# Designing a nanobody against a transposase helix-turn-helix domain

The target is a bacterial transposase putative helix-turn-helix domain-containing protein.

Target sequence: MTKIRKAYRFQLKTNEEIESRLVRICGSARFVWNKCLAMNLDRLEKKQPIIWYNELAFWLTLWKRSVEYGFLKECPSQVLQQKLMDLDRAFRDGFDRNQPL

Starting nanobody, numbered sequentially along the chain: DVQLVESGGGLVQPGGSLRLSCAYSGSTSGIALVDWYRQAPGKERELVAGIIWVGPGYADSTNYADSVKGRFTISRDSAKNTVYLQMNSLKPEDTAVYYCNAFSRLNGIETDYWGQGTQVTVSS

Here is the predicted structure of the unmutated complex.
Amino acid sequence: MTKIRKAYRFQLKTNEEIESRLVRICGSARFVWNKCLAMNLDRLEKKQPIIWYNELAFWLTLWKRSVEYGFLKECPSQVLQQKLMDLDRAFRDGFDRNQPL
Amino acid sequence: DVQLVESGGGLVQPGGSLRLSCAYSGSTSGIALVDWYRQAPGKERELVAGIIWVGPGYADSTNYADSVKGRFTISRDSAKNTVYLQMNSLKPEDTAVYYCNAFSRLNGIETDYWGQGTQVTVSS
């Protein structure tokens, strides 16, 4: 019985670690999306040019180097970069459809 | 290339203050971020504070490690091409070599530049 309970606890711990990492990755992706969206919405309100993917990617590089947002280094770069590409596409699509924004 | 020169280190009593300076020169137009790191003997180098140059519509952004928040202040004076680290309420745990790092992007190339470091010793 002790061996069986020990093995079950080990398996459960492993699954919790995997799930925790996935939650942090999803949270980091959402954070990057929301932060970049807020930057571009603020620029639209102030009639300033939109920040597009290349500059957003540079901002992501700067955030990863900061103490405050350094947690972003723990997320796969491709995940965060894909979020920036998705945001860029969303803004381009919005402009093409006569900017309901 | 960018050259960085740290100064202002020294020996100080617990509770004292020091102001470190990082003077940058050379091809500085690409600098986007200046950080202060520190490394105590036998320990890993750690990020202490950073200041990000921001584009139009944003103020400079500062950030701090929890261990120094409220005691250290990073600032810059663009007219003097210098970043400062004001260190107040110093503790023996703050004893380290302090390094300035500039992160630059110029012509699509991202480069880190490092100073030689300045020693800070907090001891009675």

Every structure and binding outcome here comes from computation rather than experiment.

## Design 1: Leu33 to Gln, Asp35 to Ile

In the binder's CDR1, Leu33 rests against target Arg65, which Asp35 only grazes. Are Gln33 and Ile35 tolerated without loss of predicted affinity?

Prediction: No, affinity is lost, and no reliable pose emerges. Removing a hydrophobic side chain and a negative charge near the arginine could each contribute. The starting nanobody remains the working design.

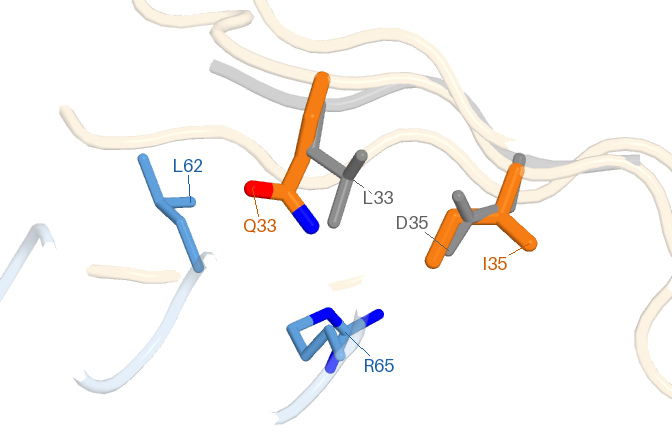
Leu33 to Gln and Asp35 to Ile are overlaid on the earlier pose near target Leu62 and Arg65, with old side chains gray, new ones orange and target residues blue. The close-ups each come from a single predicted structure, whose polar contacts are dashed; only those that persist from model to model count as bonds in the text.

## Design 2: Ile52 to Phe, Phe103 to His

Binder Ile52 (CDR2) touches target Trp59 and Leu62, while Phe103 (CDR3) lies against target Phe58, Thr61, Leu62 and Arg65. How do Phe52 and His103 alter the modelled interaction?

Prediction: It is diminished, and the binder's placement becomes uncertain. Phenylalanine may crowd position 52, or histidine may be too polar for this largely hydrophobic patch.

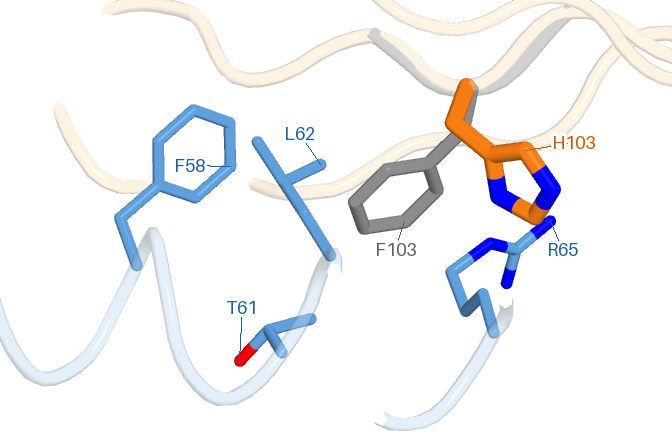
Phe103 to His is overlaid on the earlier pose by target Phe58, Thr61, Leu62 and Arg65.

## Design 3: Tyr58 to Pro, Asp112 to Glu

Binder Tyr58 (CDR2) contacts target Met39, and Asp112 (CDR3) forms a salt bridge with target Arg65. What are Pro58 and Glu112 likely to do to binding?

Prediction: Likely diminish it, with no dependable pose. Proline restricts the loop's backbone, and glutamate keeps the charge but may overreach the salt bridge.

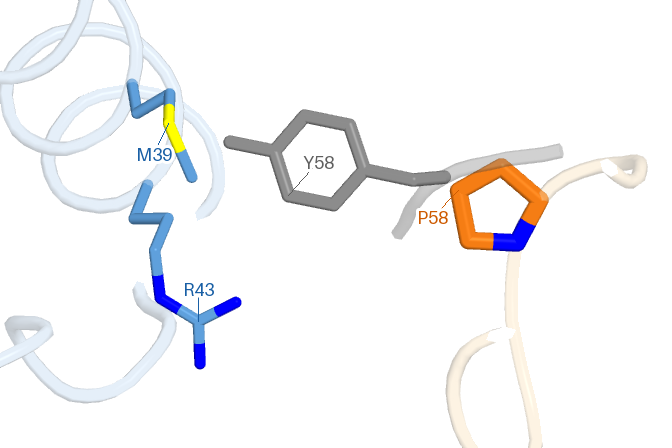
Tyr58 to Pro is overlaid on the earlier pose by target Met39 and Arg43.

## Design 4: Ala32 to Gly

Binder Ala32 (CDR1) sits against target Phe58 and Leu62. Does glycine here raise predicted binding?

Prediction: It doesn't; it lowers it, and the model finds no convincing arrangement. In this sequence, the lost methyl group or the added flexibility may unsettle CDR1.

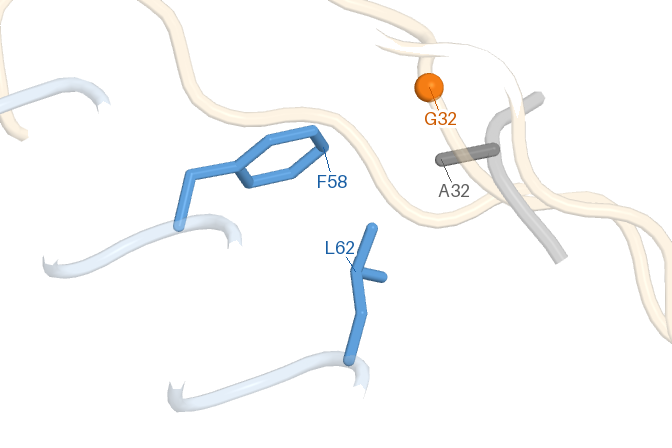
Ala32 to Gly is shown with target Phe58 and Leu62.

## Design 5: Ala32 to Ser, Asp112 to Phe

Binder Ala32 meets target Phe58 and Leu62, and Asp112 pairs with target Arg65. Does predicted affinity survive Ser32 and Phe112?

Prediction: No, it drops, and the pose is unresolved. Phenylalanine cannot form a salt bridge, and serine brings a hydroxyl to a nonpolar surface. Either could be responsible.

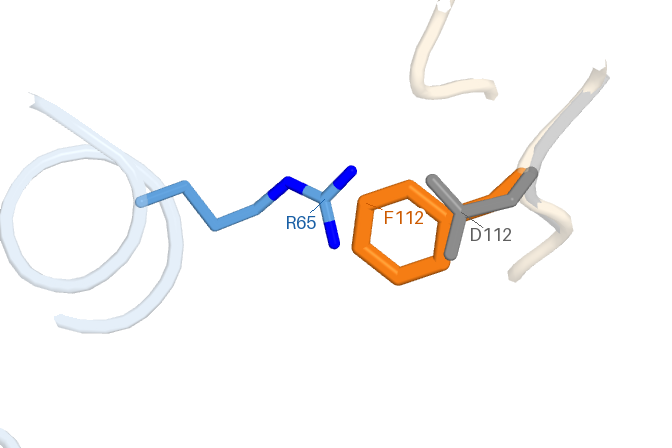
Asp112 to Phe is overlaid on the earlier pose by target Arg65.

## Design 6: Tyr58 to Phe, Phe103 to Leu

Binder Tyr58 touches target Met39, and Phe103 covers the patch around target Leu62. How do Phe58 and Leu103 in the binder affect the modelled interaction?

Prediction: It weakens, with no trustworthy pose. One change removes a hydroxyl and the other an aromatic ring, and their effects cannot be separated here.

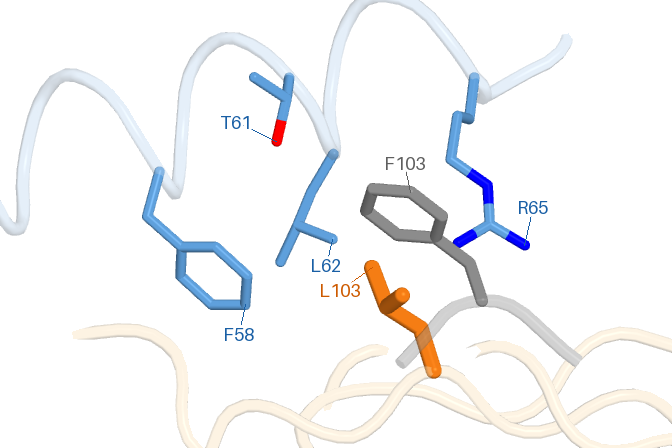
Phe103 to Leu is shown with target Phe58, Thr61, Leu62 and Arg65.

## Design 7: Val54 to Gly

Binder Val54 (CDR2) leans on target Trp59. What is glycine here likely to do to binding?

Prediction: Likely enhance it greatly, and this becomes the working design.

Gly54 hardly reaches Trp59, and framework Leu47 loses target Ser66. However, binder Tyr58 gains a hydrogen bond to target Asp42, and Glu110 meets target Phe58. Glycine's small size and backbone freedom probably let the loop settle more favorably.

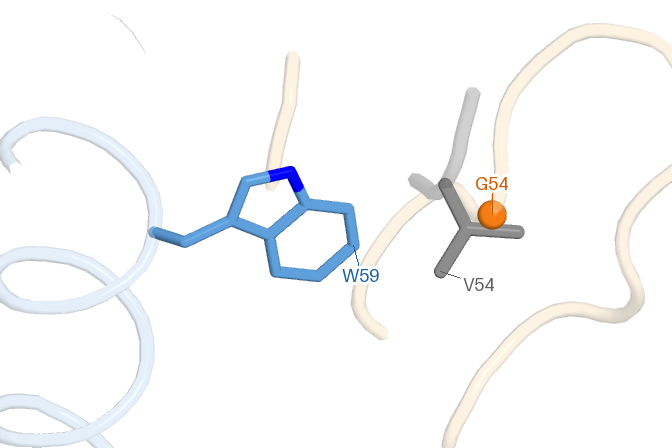
Val54 to Gly is shown with target Trp59.

## Design 8: Gly57 to Phe, Tyr58 to Glu

In CDR2, Gly57 has no lasting target contact, while Tyr58 now hydrogen-bonds to target Asp42 and lies along Arg43. Do Phe57 and Glu58 raise predicted binding?

Prediction: They do, and both enter the working design.

Phe57 rests on target Arg43, Gln48 and Pro49. Glu58 touches target Met39 and Trp59 and forms a salt bridge with Arg43. The arginine offers both a flat surface for a ring and a charge for an acid, which plausibly explains why the pair suits it.

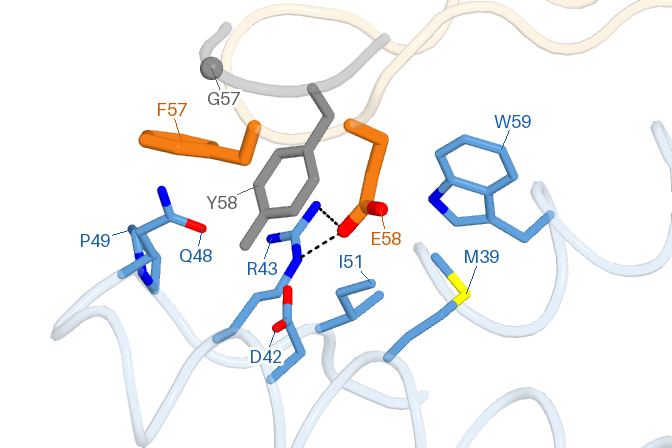
Gly57 to Phe and Tyr58 to Glu are shown with target Met39, Arg43, Gln48, Pro49 and Trp59.

## Design 9: Gly54 to Leu, Phe57 to Leu

Binder Gly54 skims target Trp59, and Phe57 covers target Arg43, Gln48 and Pro49. Are leucines at both positions tolerated without loss of predicted affinity?

Prediction: No, much affinity is lost, and no reliable pose remains. Leu54 may undo the freedom glycine provides, while Leu57 lacks the ring's broad face.

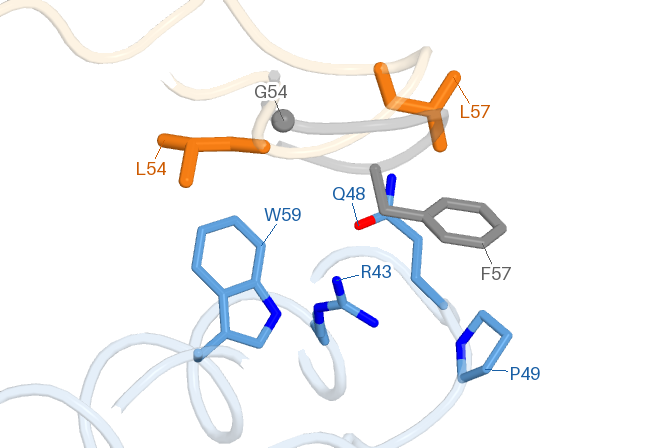
Gly54 to Leu and Phe57 to Leu are overlaid on the earlier pose by target Arg43, Gln48, Pro49 and Trp59.

## Design 10: Glu58 to Ile

Binder Glu58 touches target Met39 and Trp59 and pairs with Arg43. How does isoleucine alter the modelled interaction?

Prediction: It is greatly diminished. Ile58 still touches Arg43 and Trp59, but the salt bridge and the Met39 contact disappear. As the only change, it suggests that hydrophobic packing cannot replace the acid here.

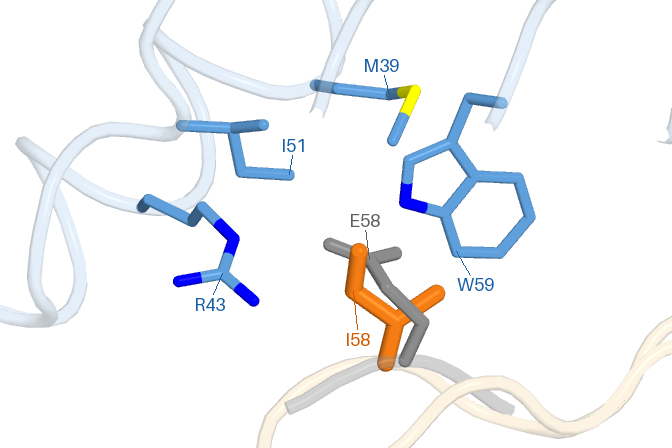
Glu58 to Ile is shown with target Met39, Arg43 and Trp59.

## Design 11: Phe103 to Ser, Arg105 to Asn

In CDR3, Phe103 covers the patch around target Leu62, while Arg105 touches target Phe58 and forms a salt bridge with Glu55. What are Ser103 and Asn105 likely to do to binding?

Prediction: Likely diminish it sharply, leaving the pose uncertain. The shorter side chains give up both hydrophobic surface and positive charge, and either loss could matter.

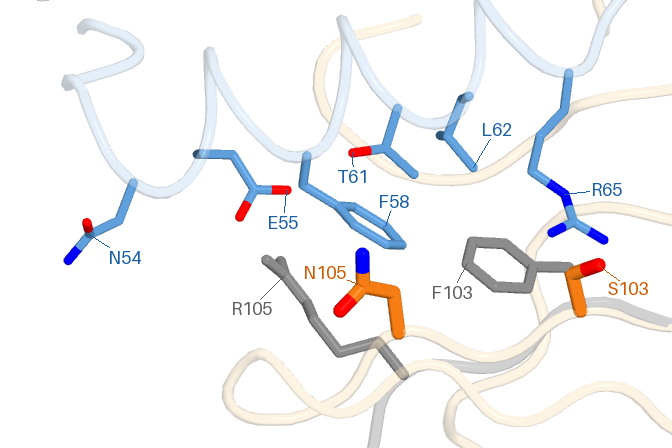
Phe103 to Ser and Arg105 to Asn are overlaid on the earlier pose by target Glu55, Phe58, Leu62 and Arg65.

## Design 12: Phe57 to Tyr, Phe103 to Arg

Binder Phe57 lies on target Arg43, Gln48 and Pro49, and Phe103 on target Phe58, Thr61, Leu62 and Arg65. Do Tyr57 and Arg103 raise predicted binding?

Prediction: They don't; they lower it steeply, with no dependable pose. Arg103 would bring positive charge onto a hydrophobic patch beside Arg65, though tyrosine's hydroxyl may also contribute.

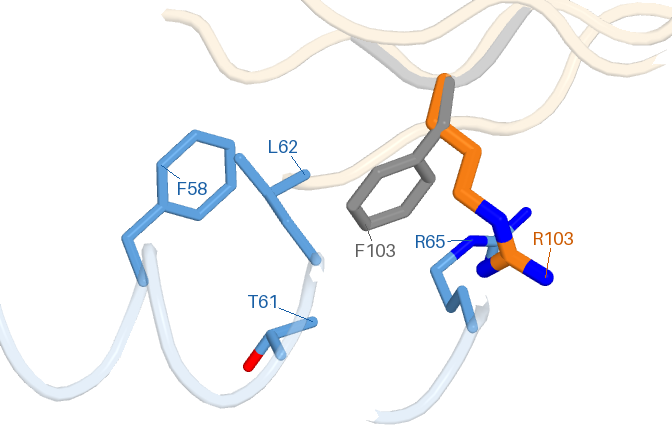
Phe103 to Arg is overlaid on the earlier pose by target Phe58, Thr61, Leu62 and Arg65.

## Design 13: Ile52 to Val, Gly54 to Val

Binder Ile52 contacts target Trp59 and Leu62, and Gly54 just reaches Trp59. Can both become valine without loss of predicted affinity?

Prediction: No, affinity falls a long way. Val52 only brushes target Leu62, and Val54 target Phe58 and Leu62. Binder Pro56 moves against target Met39 and Trp59, while Phe57 leaves Arg43, Gln48 and Pro49. CDR2 appears to rearrange at the expense of its aromatic contact.

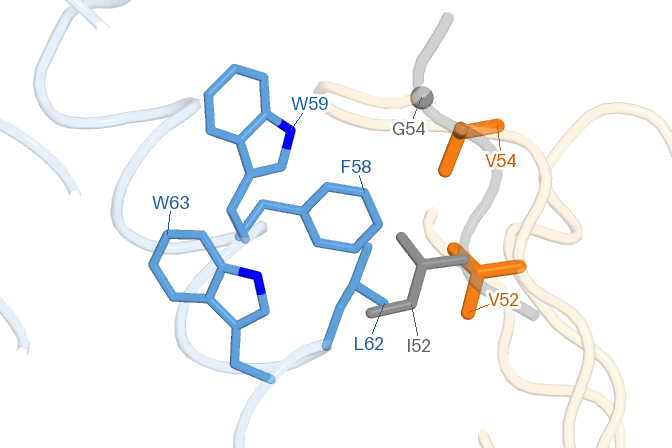
Ile52 to Val and Gly54 to Val are shown with target Phe58, Trp59, Leu62 and Trp63.

## Design 14: Leu33 to Arg, Phe57 to Met

Binder Leu33 now touches target Leu62 and Arg65, and Phe57 sits on target Arg43, Gln48 and Pro49. How do Arg33 and Met57 alter the modelled interaction?

Prediction: It is severely diminished, and the binder has no convincing placement. Arg33 may repel Arg65, and flexible methionine may be a poor substitute for a flat ring.

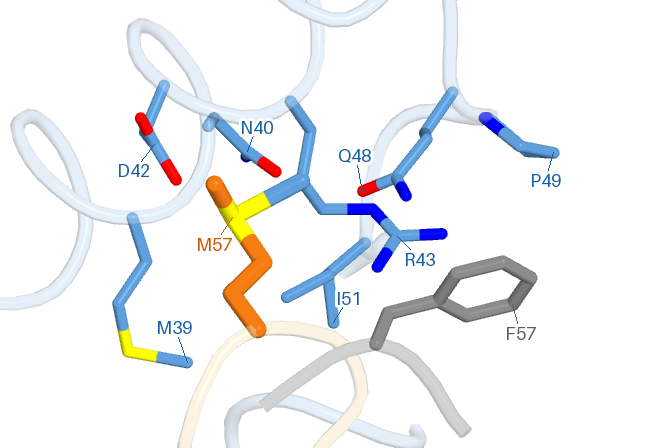
Phe57 to Met is shown with target Met39, Arg43, Gln48 and Pro49.

## Design 15: Phe103 to Lys

Binder Phe103 contacts target Phe58, Thr61, Leu62 and Arg65. What is lysine here likely to do to binding?

Prediction: Likely diminish it greatly. Lys103 only grazes target Phe58 and Leu62, and the binder shifts. Its Ala32, Leu33 and Leu47 lose target Leu62, Arg65 and Val67, respectively.

New contacts do not compensate: binder Asp35 pairs with Arg65, and Pro56 meets target Met39 and Trp59. This single change suggests that the patch needs an uncharged, hydrophobic partner.

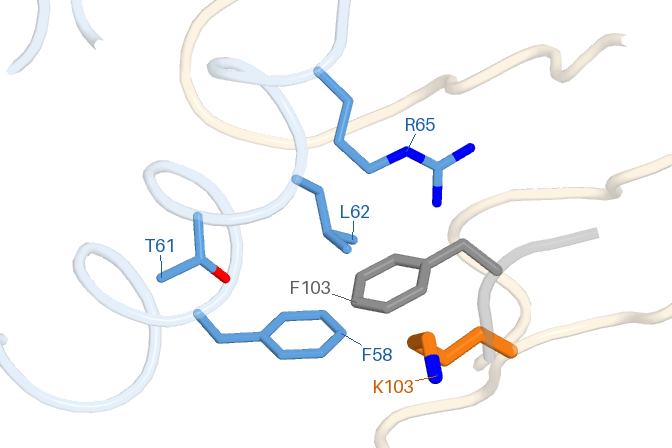
Phe103 to Lys is shown with target Phe58, Thr61, Leu62 and Arg65.

## Design 16: Ala32 to Gly, Trp53 to Phe

Binder Ala32 rests on target Phe58 and Leu62, and Trp53 (CDR2) only brushes target Trp59. Do Gly32 and Phe53 raise predicted binding?

Prediction: They do, and both join the working design.

Neither new residue touches the target more than lightly. Elsewhere, binder Ile52 gains target Trp63, framework Asn63 packs against target Val67, and Arg105 hydrogen-bonds to the backbone of target Asn54. Smaller side chains may let the neighbors sit closer. Gly32 alone is unfavorable in the starting sequence, so its effect may depend on context, or Phe53 may outweigh it.

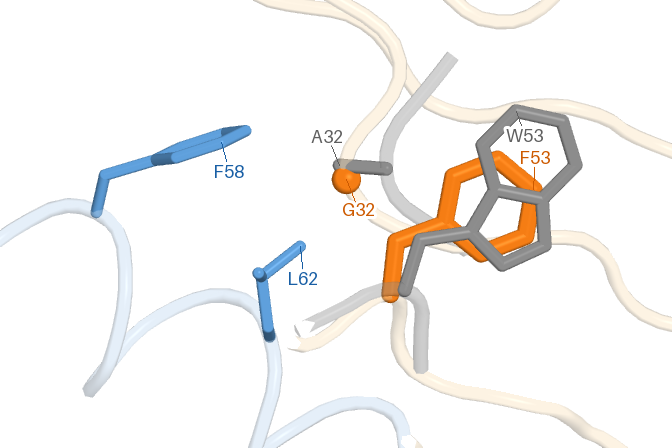
Ala32 to Gly and Trp53 to Phe are shown with target Phe58 and Leu62.

## Design 17: Ile52 to Tyr

Binder Ile52 now nestles against target Trp59, Leu62 and Trp63. Is tyrosine tolerated without loss of predicted affinity?

Prediction: No, the loss is large. Tyr52 touches target Leu62 and Ser66 and hydrogen-bonds to the Leu62 backbone, but leaves both tryptophans. Binder Pro56 takes over the Trp59, Leu62 and Trp63 surface, and Phe57 loses target Arg43, Gln48 and Pro49. The ring seems too bulky, displacing the loop at a cost that a hydrogen bond cannot repay.

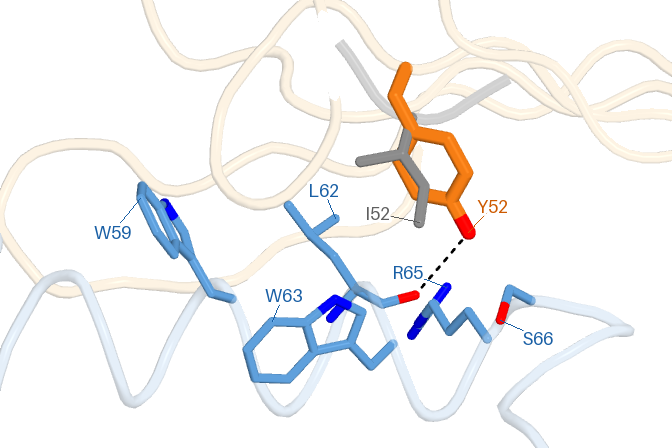
Ile52 to Tyr is shown with target Trp59, Leu62, Trp63 and Ser66.

## Design 18: Phe103 to Leu

Binder Phe103 still spans target Phe58, Thr61, Leu62 and Arg65. How does leucine alone alter the modelled interaction?

Prediction: It leaves the strength about the same, and the working design keeps Phe103. Leu103 retains target Phe58 and Arg65, while binder Glu110 gains target Phe58 and Thr61, perhaps offsetting the smaller footprint. Hydrophobic character appears to matter more than aromaticity here.

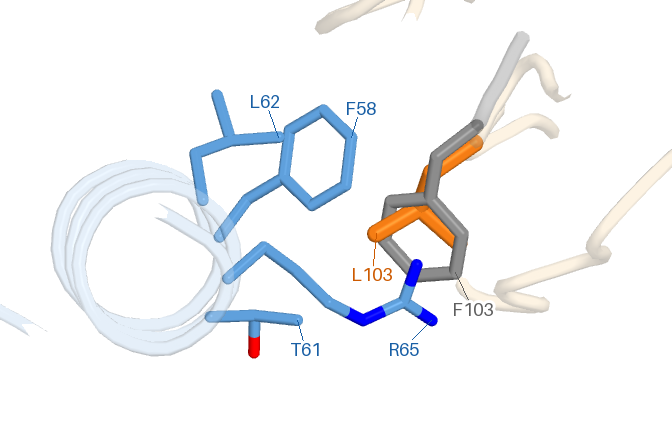
Phe103 to Leu is shown with target Phe58, Thr61, Leu62 and Arg65.

## The resulting nanobody

Design 16 is the best overall, with a confidently modelled interface and far better predicted binding than the start. It carries Ala32 to Gly, Trp53 to Phe, Val54 to Gly, Gly57 to Phe and Tyr58 to Glu.

Final sequence: DVQLVESGGGLVQPGGSLRLSCAYSGSTSGIGLVDWYRQAPGKERELVAGIIFGGPFEADSTNYADSVKGRFTISRDSAKNTVYLQMNSLKPEDTAVYYCNAFSRLNGIETDYWGQGTQVTVSS

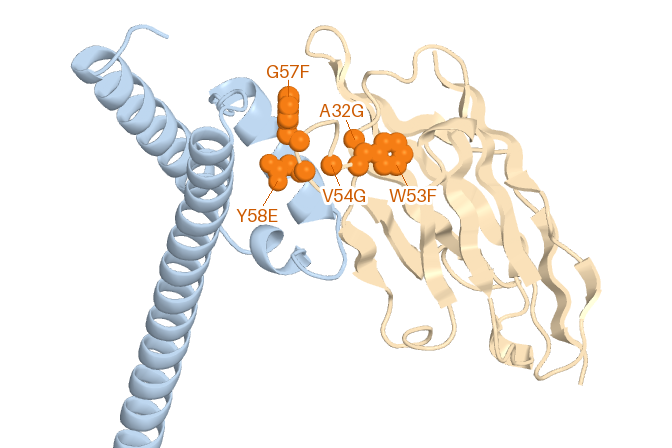
The final complex shows the target in pale blue, the binder in pale orange and side chains that differ from the start as orange spheres.

## What this target wants from a binder

The predictions favor hydrophobic cover for the target's helical face around Phe58, Trp59, Leu62 and Trp63. On the binder, that means isoleucine at 52 and phenylalanine or leucine at 103, supported by Leu33. In CDR2, they favor glycine at 54, with phenylalanine at 57 and glutamate at 58 engaging target Arg43.

Polar contacts complete the modelled interface, though none is tested alone. Binder Asp112 and Asn101 hold target Arg65, Arg105 bonds to the backbone of target Asn54, and Asn63 bonds to that of target Val67, beside binder Leu47.

The predictions argue against positive charge at binder position 103, a bulky ring at 52, larger side chains at 54 and loss of the acid at 58. A new contact is a poor trade when it pulls binder Phe57 away from target Arg43, Gln48 and Pro49.